YbaB is a conserved DNA-binding protein, and the version targeted here comes from Actinomycetes.

The target sequence: MTEPARRRLDDVRAYADQLQVDLAALVEQGPELARRARAVVATETSPDGLVSVTVGPQGRVVRLDLDPRVFRDRDARRLADLITETIEHAVWTAEDRVVELLSGVADREQVRAVLNGDDERVVDVMHDQLLGRR

The starting design, an 81-residue minibinder: DYRSLIFAAIEDFIEAQRLLAEADELEERIDGRGRRRRRRRRRRADDDDDRERLLLLSDGAEEALARFRRRLYLIIRALLR

Modelled complex:
Amino acid sequence: MTEPARRRLDDVRAYADQLQVDLAALVEQGPELARRARAVVATETSPDGLVSVTVGPQGRVVRLDLDPRVFRDRDARRLADLITETIEHAVWTAEDRVVELLSGVADREQVRAVLNGDDERVVDVMHDQLLGRR
Amino acid sequence: DYRSLIFAAIEDFIEAQRLLAEADELEERIDGRGRRRRRRRRRRADDDDDRERLLLLSDGAEEALARFRRRLYLIIRALLR
């Protein structure tokens, strides 16, 4: 009898057992961790200290703070670019914090996919895990 | 609905477990045939059929677990709303 087929079945059994544990942990701990995740905020400051942005867990801008010195530079495009860049960094930081909070009960890439609304990543992560890659 | 997603996940898991249990039974029959046939030559076609059936059961269980994993994504999404 072929050992490759039996080895694959053993891998599938182990994966099923792990997914059962994951579901149990998610059901038990998920609501509390999700409540904490919904309270995540991240604050980033531009390198020159002139722009600070605070975002929530879904990337919503909660607060924008500008140092008065920004009004001495009449380059509105440069300021807008700096603000945009600072927002992007804050969103990434907030996303990472949510991923870390849920990492004990959910796969990191799955959490990122939820935060980004990307259903296609769910399939890719599952395929990689089952095949032992990643 | 959060609870509906949990029940759907359980259904997919039960299907995967059913297929794996069928694979366990097939493995036991294969092992039993081996013990009863110690002095009898096994046919290559029987070995190929057993291997193919085990692979089909594995593929089915993997597909059910793929649906289960998708349910986990939806549960996480529901929780973060």

The site is mostly helical. It runs along the target's N-terminal stretch, where arginines give way to hydrophobic residues such as Leu19, Leu23 and Leu26, and takes in a C-terminal region from about Val98 to Leu130. The binder meets it with two helices. None of these binders has been made or tested, so every structure and binding effect is a prediction.

Each variant carries mutations in the binder and is compared with the reference, the best design up to that point.

What is the expected outcome of changing leucine 65 to proline? Binding is predicted to fall sharply. Leu65, in the binder's second helix, packs against the target's Tyr15, Ala16 and Leu19. With proline, the model cannot place the binder reliably at all. Proline lacks the backbone hydrogen that a helix relies on, so it likely disrupts the helix as well as removing the leucine's packing.

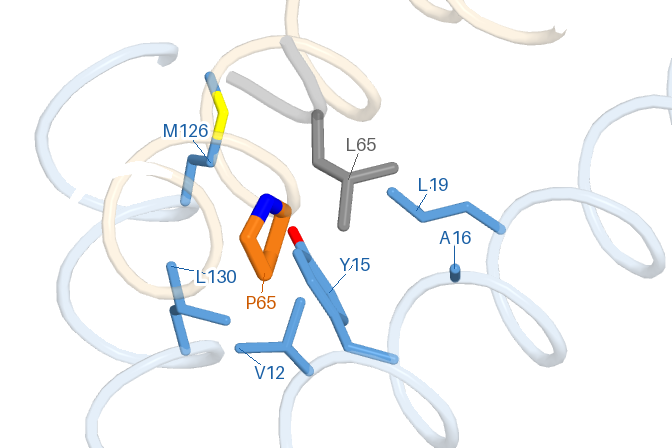
Leucine 65 to proline, laid onto the earlier pose near the target's Tyr15, Ala16 and Leu19, with the old side chain gray, the new one orange and target residues blue. Here and below, any dashes link polar atoms that lie close in one sampled model; the text goes by what most predictions agree on, which may be fewer bonds.

In short, what should alanine 61 to methionine do? It is expected to diminish binding. Ala61 only grazes the target's Val12, whereas methionine presses against both Leu9 and Val12. But the binder's Leu20 and Ser58 lose their hold on those same residues, and its Asp31 loses a salt bridge to the target's Arg6. The larger side chain seems to crowd out its neighbors.

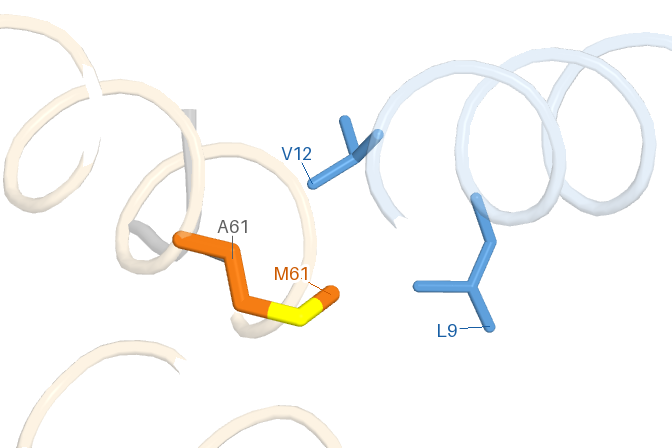
Alanine 61 to methionine, beside the target's Leu9 and Val12.

How does arginine 69 to glutamine change binding? It leaves predicted binding about as is. Arg69 forms a salt bridge with the target's Asp107, makes a backbone hydrogen bond with Gln110 and rests against Met126. Glutamine keeps the Met126 contact and hydrogen bonds to the target's Tyr15 instead. The salt bridge looks dispensable, and the starting design remains the reference.

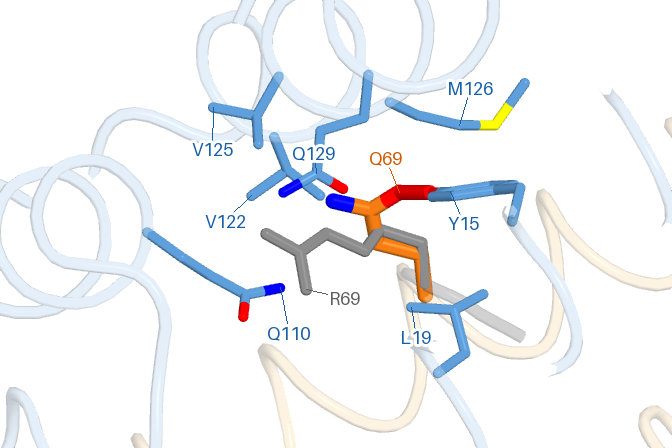
Arginine 69 to glutamine, among the target's Tyr15, Gln110 and Met126.

Would a variant with leucine 72 to tyrosine and leucine 80 to phenylalanine be expected to bind less well? Yes, it is predicted to bind more weakly. Tyr72 gives up the target's Leu23 to reach Asp22, Leu26 and Val105. Phe80 keeps the target's Leu102 and trades Ala34 for Ala37, Val98 and Leu115. Meanwhile the binder's Ile6 comes away from the target's Val27. The rings may be too bulky for the fit, though neither can be blamed individually.

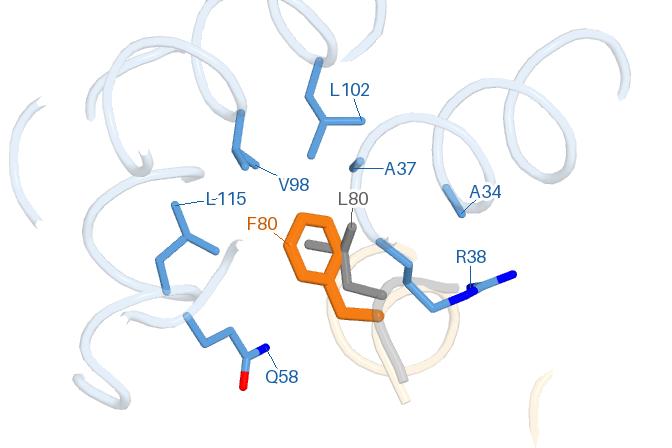
Leucine 80 to phenylalanine, with the target's Ala34, Ala37, Val98, Leu102 and Leu115.

Which is predicted to bind more strongly, the reference or a variant with aspartate 31 to arginine and serine 58 to isoleucine? Neither; they look equivalent in the model. Arg31 replaces a salt bridge to the target's Arg6 with a like charge, but the binder's Asp24 picks up that arginine, which may compensate. Ile58 loses serine's hydrogen bond to the target's Arg8 while still packing on Arg8 and Leu9.

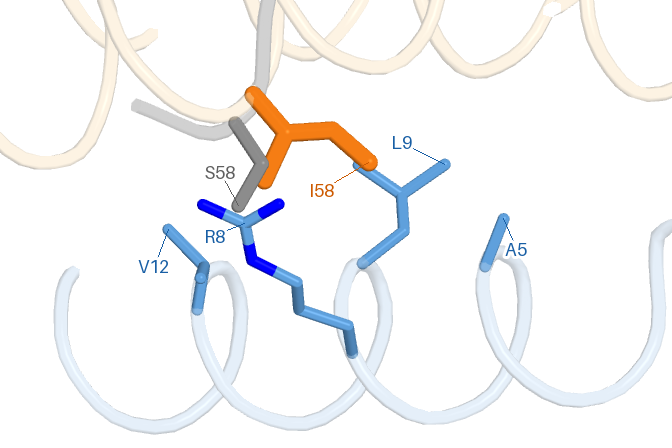
Serine 58 to isoleucine, next to the target's Arg8 and Leu9.

Which way does predicted binding move with arginine 51 to glycine plus isoleucine 75 to threonine? Down, most likely. Arg51 lies against the target's Met1 and Thr2, a contact that glycine all but loses. Thr75 still meets the target's Leu26, but with a smaller, more polar side chain. Both new residues are also poorer helix formers, so either mutation could be responsible.

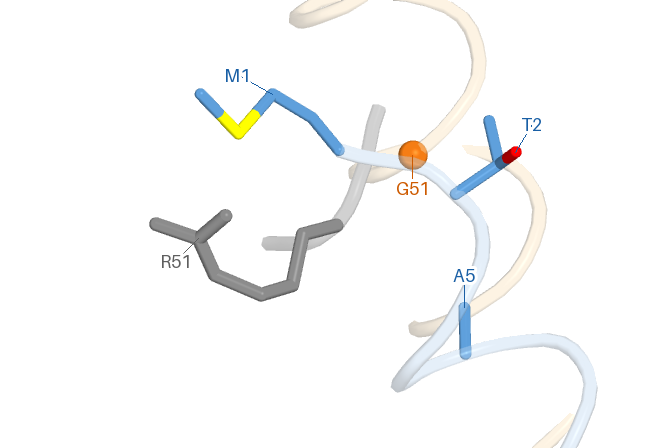
Arginine 51 to glycine, near the target's Met1, Thr2 and Ala5.

What outcome should we expect from leucine 65 to arginine? A large drop in predicted binding. Arginine keeps the target's Tyr15 and hydrogen bonds to the backbone of Asp11, but leaves Ala16 and Leu19. The whole binder shifts, and its Ile6, Phe13 and Leu20 each lose a partner. A long, charged side chain appears ill suited to this hydrophobic patch.

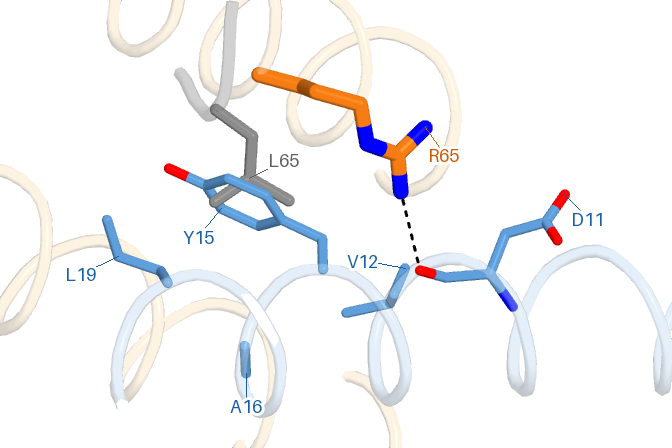
Leucine 65 to arginine, with the target's Asp11, Tyr15, Ala16 and Leu19.

Briefly, what is the effect of leucine 79 to glutamine? It is expected to weaken binding. Leu79 sits against the target's Gly30, Pro31 and Ala34. Glutamine retains Gly30, Ala34 and a backbone hydrogen bond with the target's Arg38, but no longer packs on Pro31. These small, nonpolar target residues offer an amide little, which probably explains the preference for leucine.

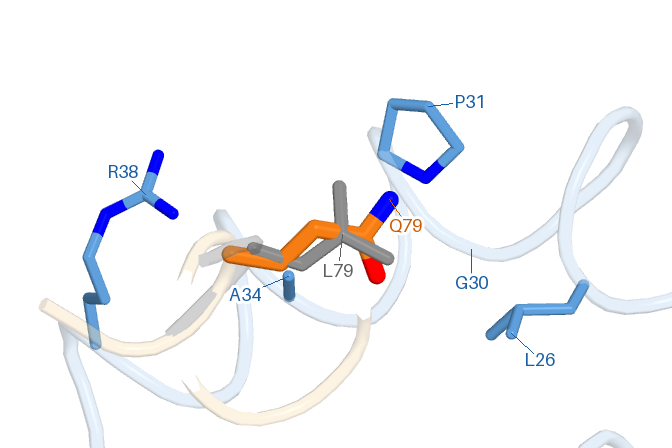
Leucine 79 to glutamine, facing the target's Gly30, Pro31, Ala34 and Arg38.

How does glutamate 27 to glutamine affect binding? The prediction stays much the same. Removing the charge ends a salt bridge to the target's Arg13, and glutamine merely brushes Met1 and Arg6. The binder's Asp24 also pairs with Arg13 in the reference, so the second bridge may be redundant.

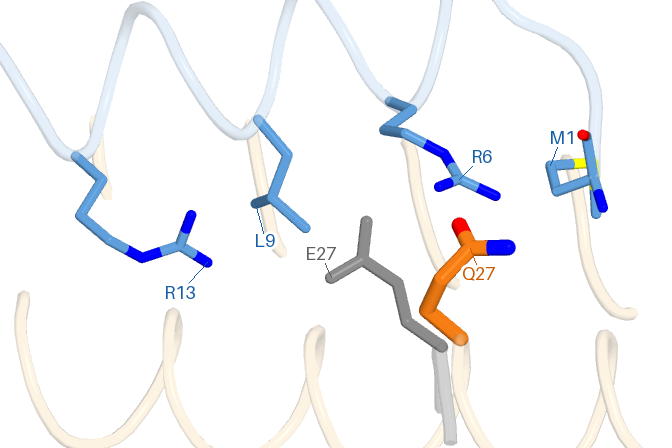
Glutamate 27 to glutamine, near the target's Met1, Arg6 and Arg13.

Is a variant with arginine 51 to isoleucine and leucine 54 to tyrosine expected to bind less well? No, comparable binding is predicted. Ile51 has no lasting contact with the target, while Tyr54 spreads from the target's Leu9 to Met1 and Ala5. The ring may make up for what the arginine leaves uncovered. The binder's Glu27 salt bridge and Ser58 hydrogen bond also go, with no evident net cost.

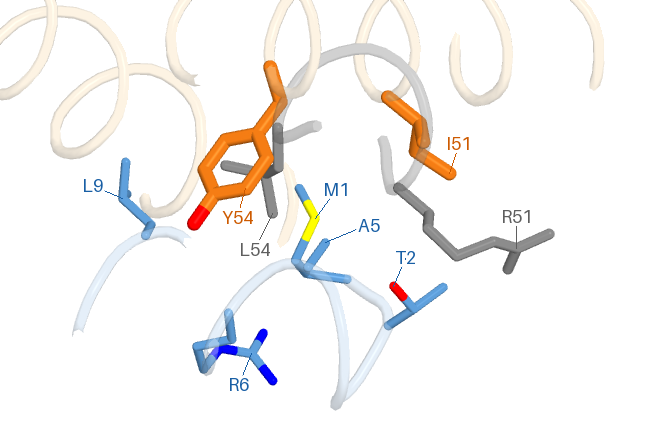
Leucine 54 to tyrosine and arginine 51 to isoleucine, by the target's Met1, Thr2, Ala5 and Leu9.

How does aspartate 50 to phenylalanine with arginine 69 to methionine rank against the reference? The reference is predicted to bind more strongly. Position 50 makes no stable target contact as either residue. Met69 keeps only the packing on the target's Gln110, losing Asp107 and Met126. Since glutamine drops the same salt bridge harmlessly, that loss is an unlikely explanation. Methionine's failure to reach the target's Tyr15 may matter, or the phenylalanine may affect the binder itself.

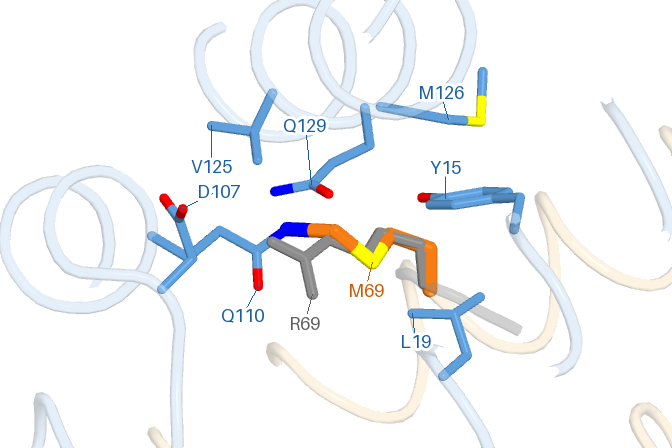
Arginine 69 to methionine, with the target's Tyr15, Asp107, Gln110 and Met126.

Does predicted binding rise or fall with arginine 81 to aspartate? Most likely neither. The binder's last residue sits in a loop, just skimming the target's Arg38 and Gln58, and aspartate skims only Arg38. Such a peripheral position seems to tolerate even a reversal of charge.

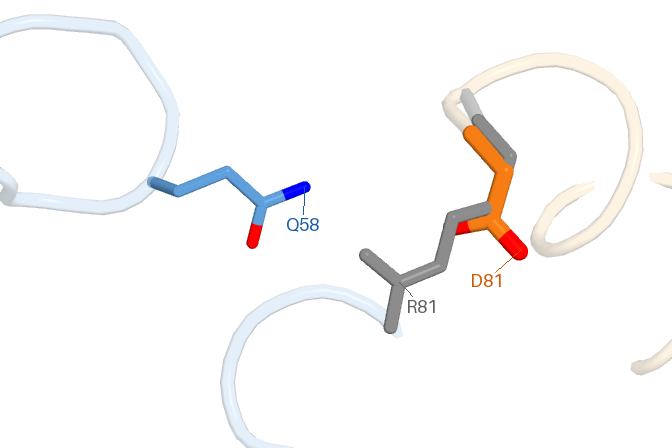
Arginine 81 to aspartate, near the target's Gln58.

What is the likely outcome of arginine 51 to glutamate combined with arginine 69 to glutamine? Binding is predicted to stay about the same. Glu51 keeps the target's Thr2 and lets go of Met1. Gln69 again exchanges Asp107 and Gln110 for a hydrogen bond to the target's Tyr15. Neither position appears to need a positive charge.

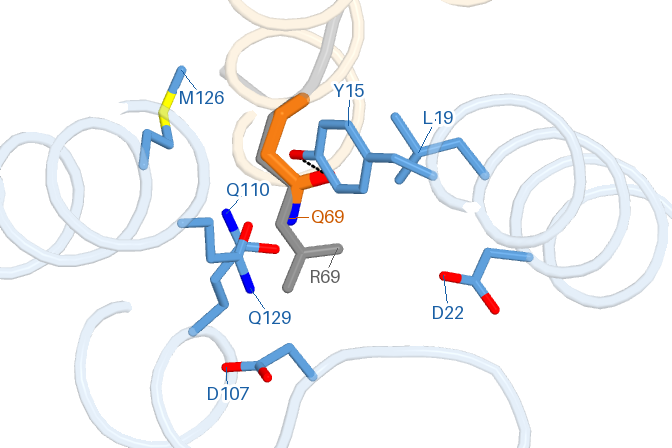
Arginine 69 to glutamine, with the target's Tyr15, Asp107, Gln110 and Met126.

What should arginine 69 to valine with arginine 81 to glutamine do? The pair is expected to enhance binding. Val69 abandons the target's Asp107, Gln110 and Met126 and settles against Tyr15 and Leu19, taking over from the binder's Leu65. The binder's Glu62 gains a hydrogen bond to the target's His127, and its Arg70 now rests on Val123.

Gln81 stays as marginal as the arginine it replaces. That makes a compact hydrophobic fit at 69 the likelier cause, although valine is not tried alone. Both mutations carry forward into the new reference.

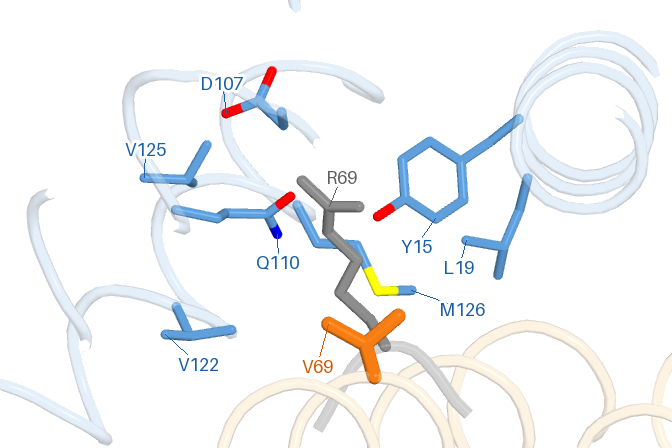
Arginine 69 to valine, among the target's Tyr15, Leu19, Asp107 and Gln110.

How do tyrosine 2 to valine and leucine 80 to arginine together change binding? They severely erode predicted binding. In the reference, Tyr2 covers the target's Leu26, Gly30 and Pro31, and Leu80 packs on Ala34. The variant has no dependable bound arrangement. Shrinking the ring and putting a charge near hydrophobic residues could each hurt, and their effects cannot be separated.

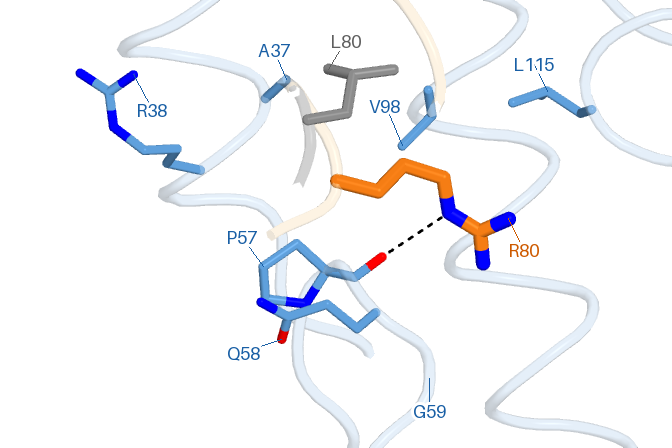
Leucine 80 to arginine, with the target's Ala37, Arg38, Gln58, Val98 and Leu115.

Would a variant with arginine 70 to lysine be expected to bind less well? No, it is predicted to bind better. Lysine preserves the packing on the target's Val123 and adds a salt bridge to Glu120. Its shorter side chain presumably places the positive charge better while still offering a nonpolar stem to the valine. Elsewhere, the binder's Leu72 regains the target's Leu23. Lys70 joins the reference.

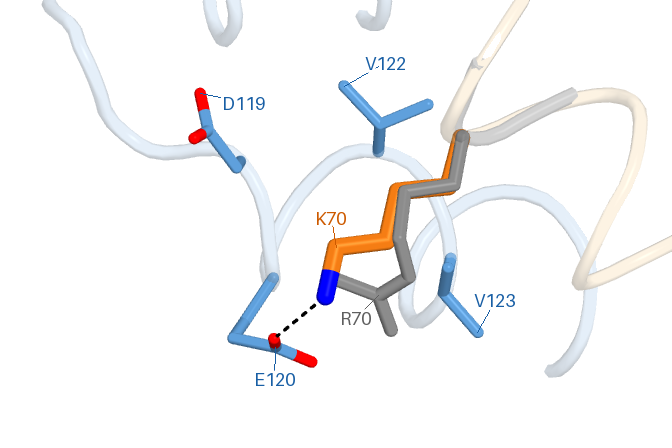
Arginine 70 to lysine, beside the target's Glu120 and Val123.

Which is expected to bind more strongly, the reference or a variant with alanine 66 to proline and lysine 70 to glutamine? The reference, by a wide predicted margin. Pro66 still touches the target's Met126, but Gln70 loses both Glu120 and Val123. Farther away, the binder's Tyr2 slips off the target's Gly30 and Pro31. A helix distorted by proline could explain such distant effects, though the lost lysine may contribute too.

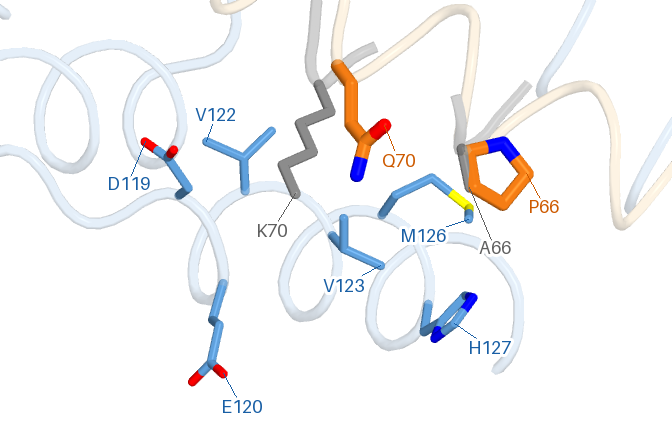
Lysine 70 to glutamine and alanine 66 to proline, with the target's Glu120, Val123 and Met126.

Is leucine 74 to isoleucine predicted to help or hinder binding? Most likely neither. Leu74 is barely within reach of the target's Val114 and Asp119, and isoleucine packs on Asp119. A nonpolar contact with an acidic residue at the rim probably adds little, and the reference stands.

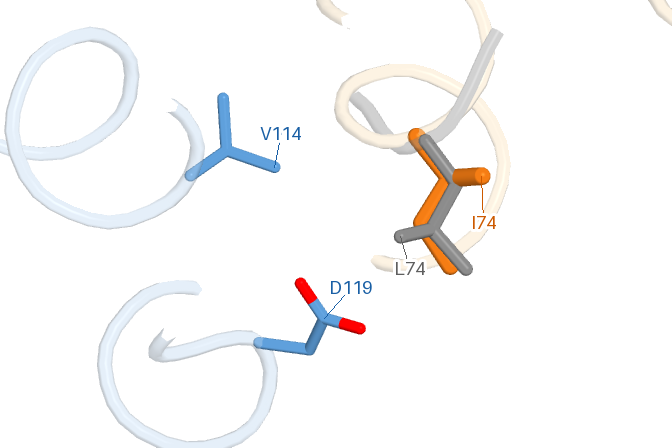
Leucine 74 to isoleucine, near the target's Val114 and Asp119.

The best design overall carries arginine 69 to valine, arginine 70 to lysine and arginine 81 to glutamine. It is predicted to bind better than the start, and its interface is modelled with confidence.

The final sequence: DYRSLIFAAIEDFIEAQRLLAEADELEERIDGRGRRRRRRRRRRADDDDDRERLLLLSDGAEEALARFVKRLYLIIRALLQ

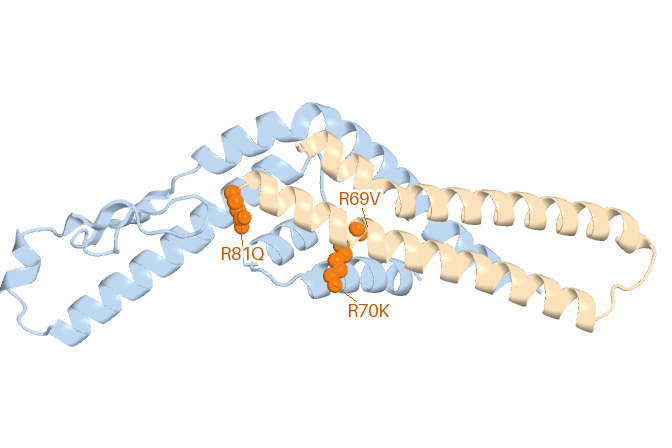
The whole final complex, with the target pale blue, the binder pale orange and the side chains that differ from the start as orange spheres.

For this target, the predictions favor an unbroken second helix with a closely fitted hydrophobic face. That means leucine at binder position 65 against the target's Ala16, a compact residue such as valine at 69 against Tyr15 and Leu19, and leucine at 79 near Ala34. Position 61 does better small, and lysine at 70 suits the target's Glu120 and Val123. The binder's Tyr2, Leu72, Ile75 and Leu80 look worth keeping, though the evidence for each comes from paired mutations.

The predictions are more forgiving at binder positions 27, 74 and 81, and individual salt bridges to the target's N-terminal arginines appear expendable. They argue against proline within the second helix, charged or polar replacements for the leucines at 65 and 79, and extra bulk that wins new contacts by displacing existing ones.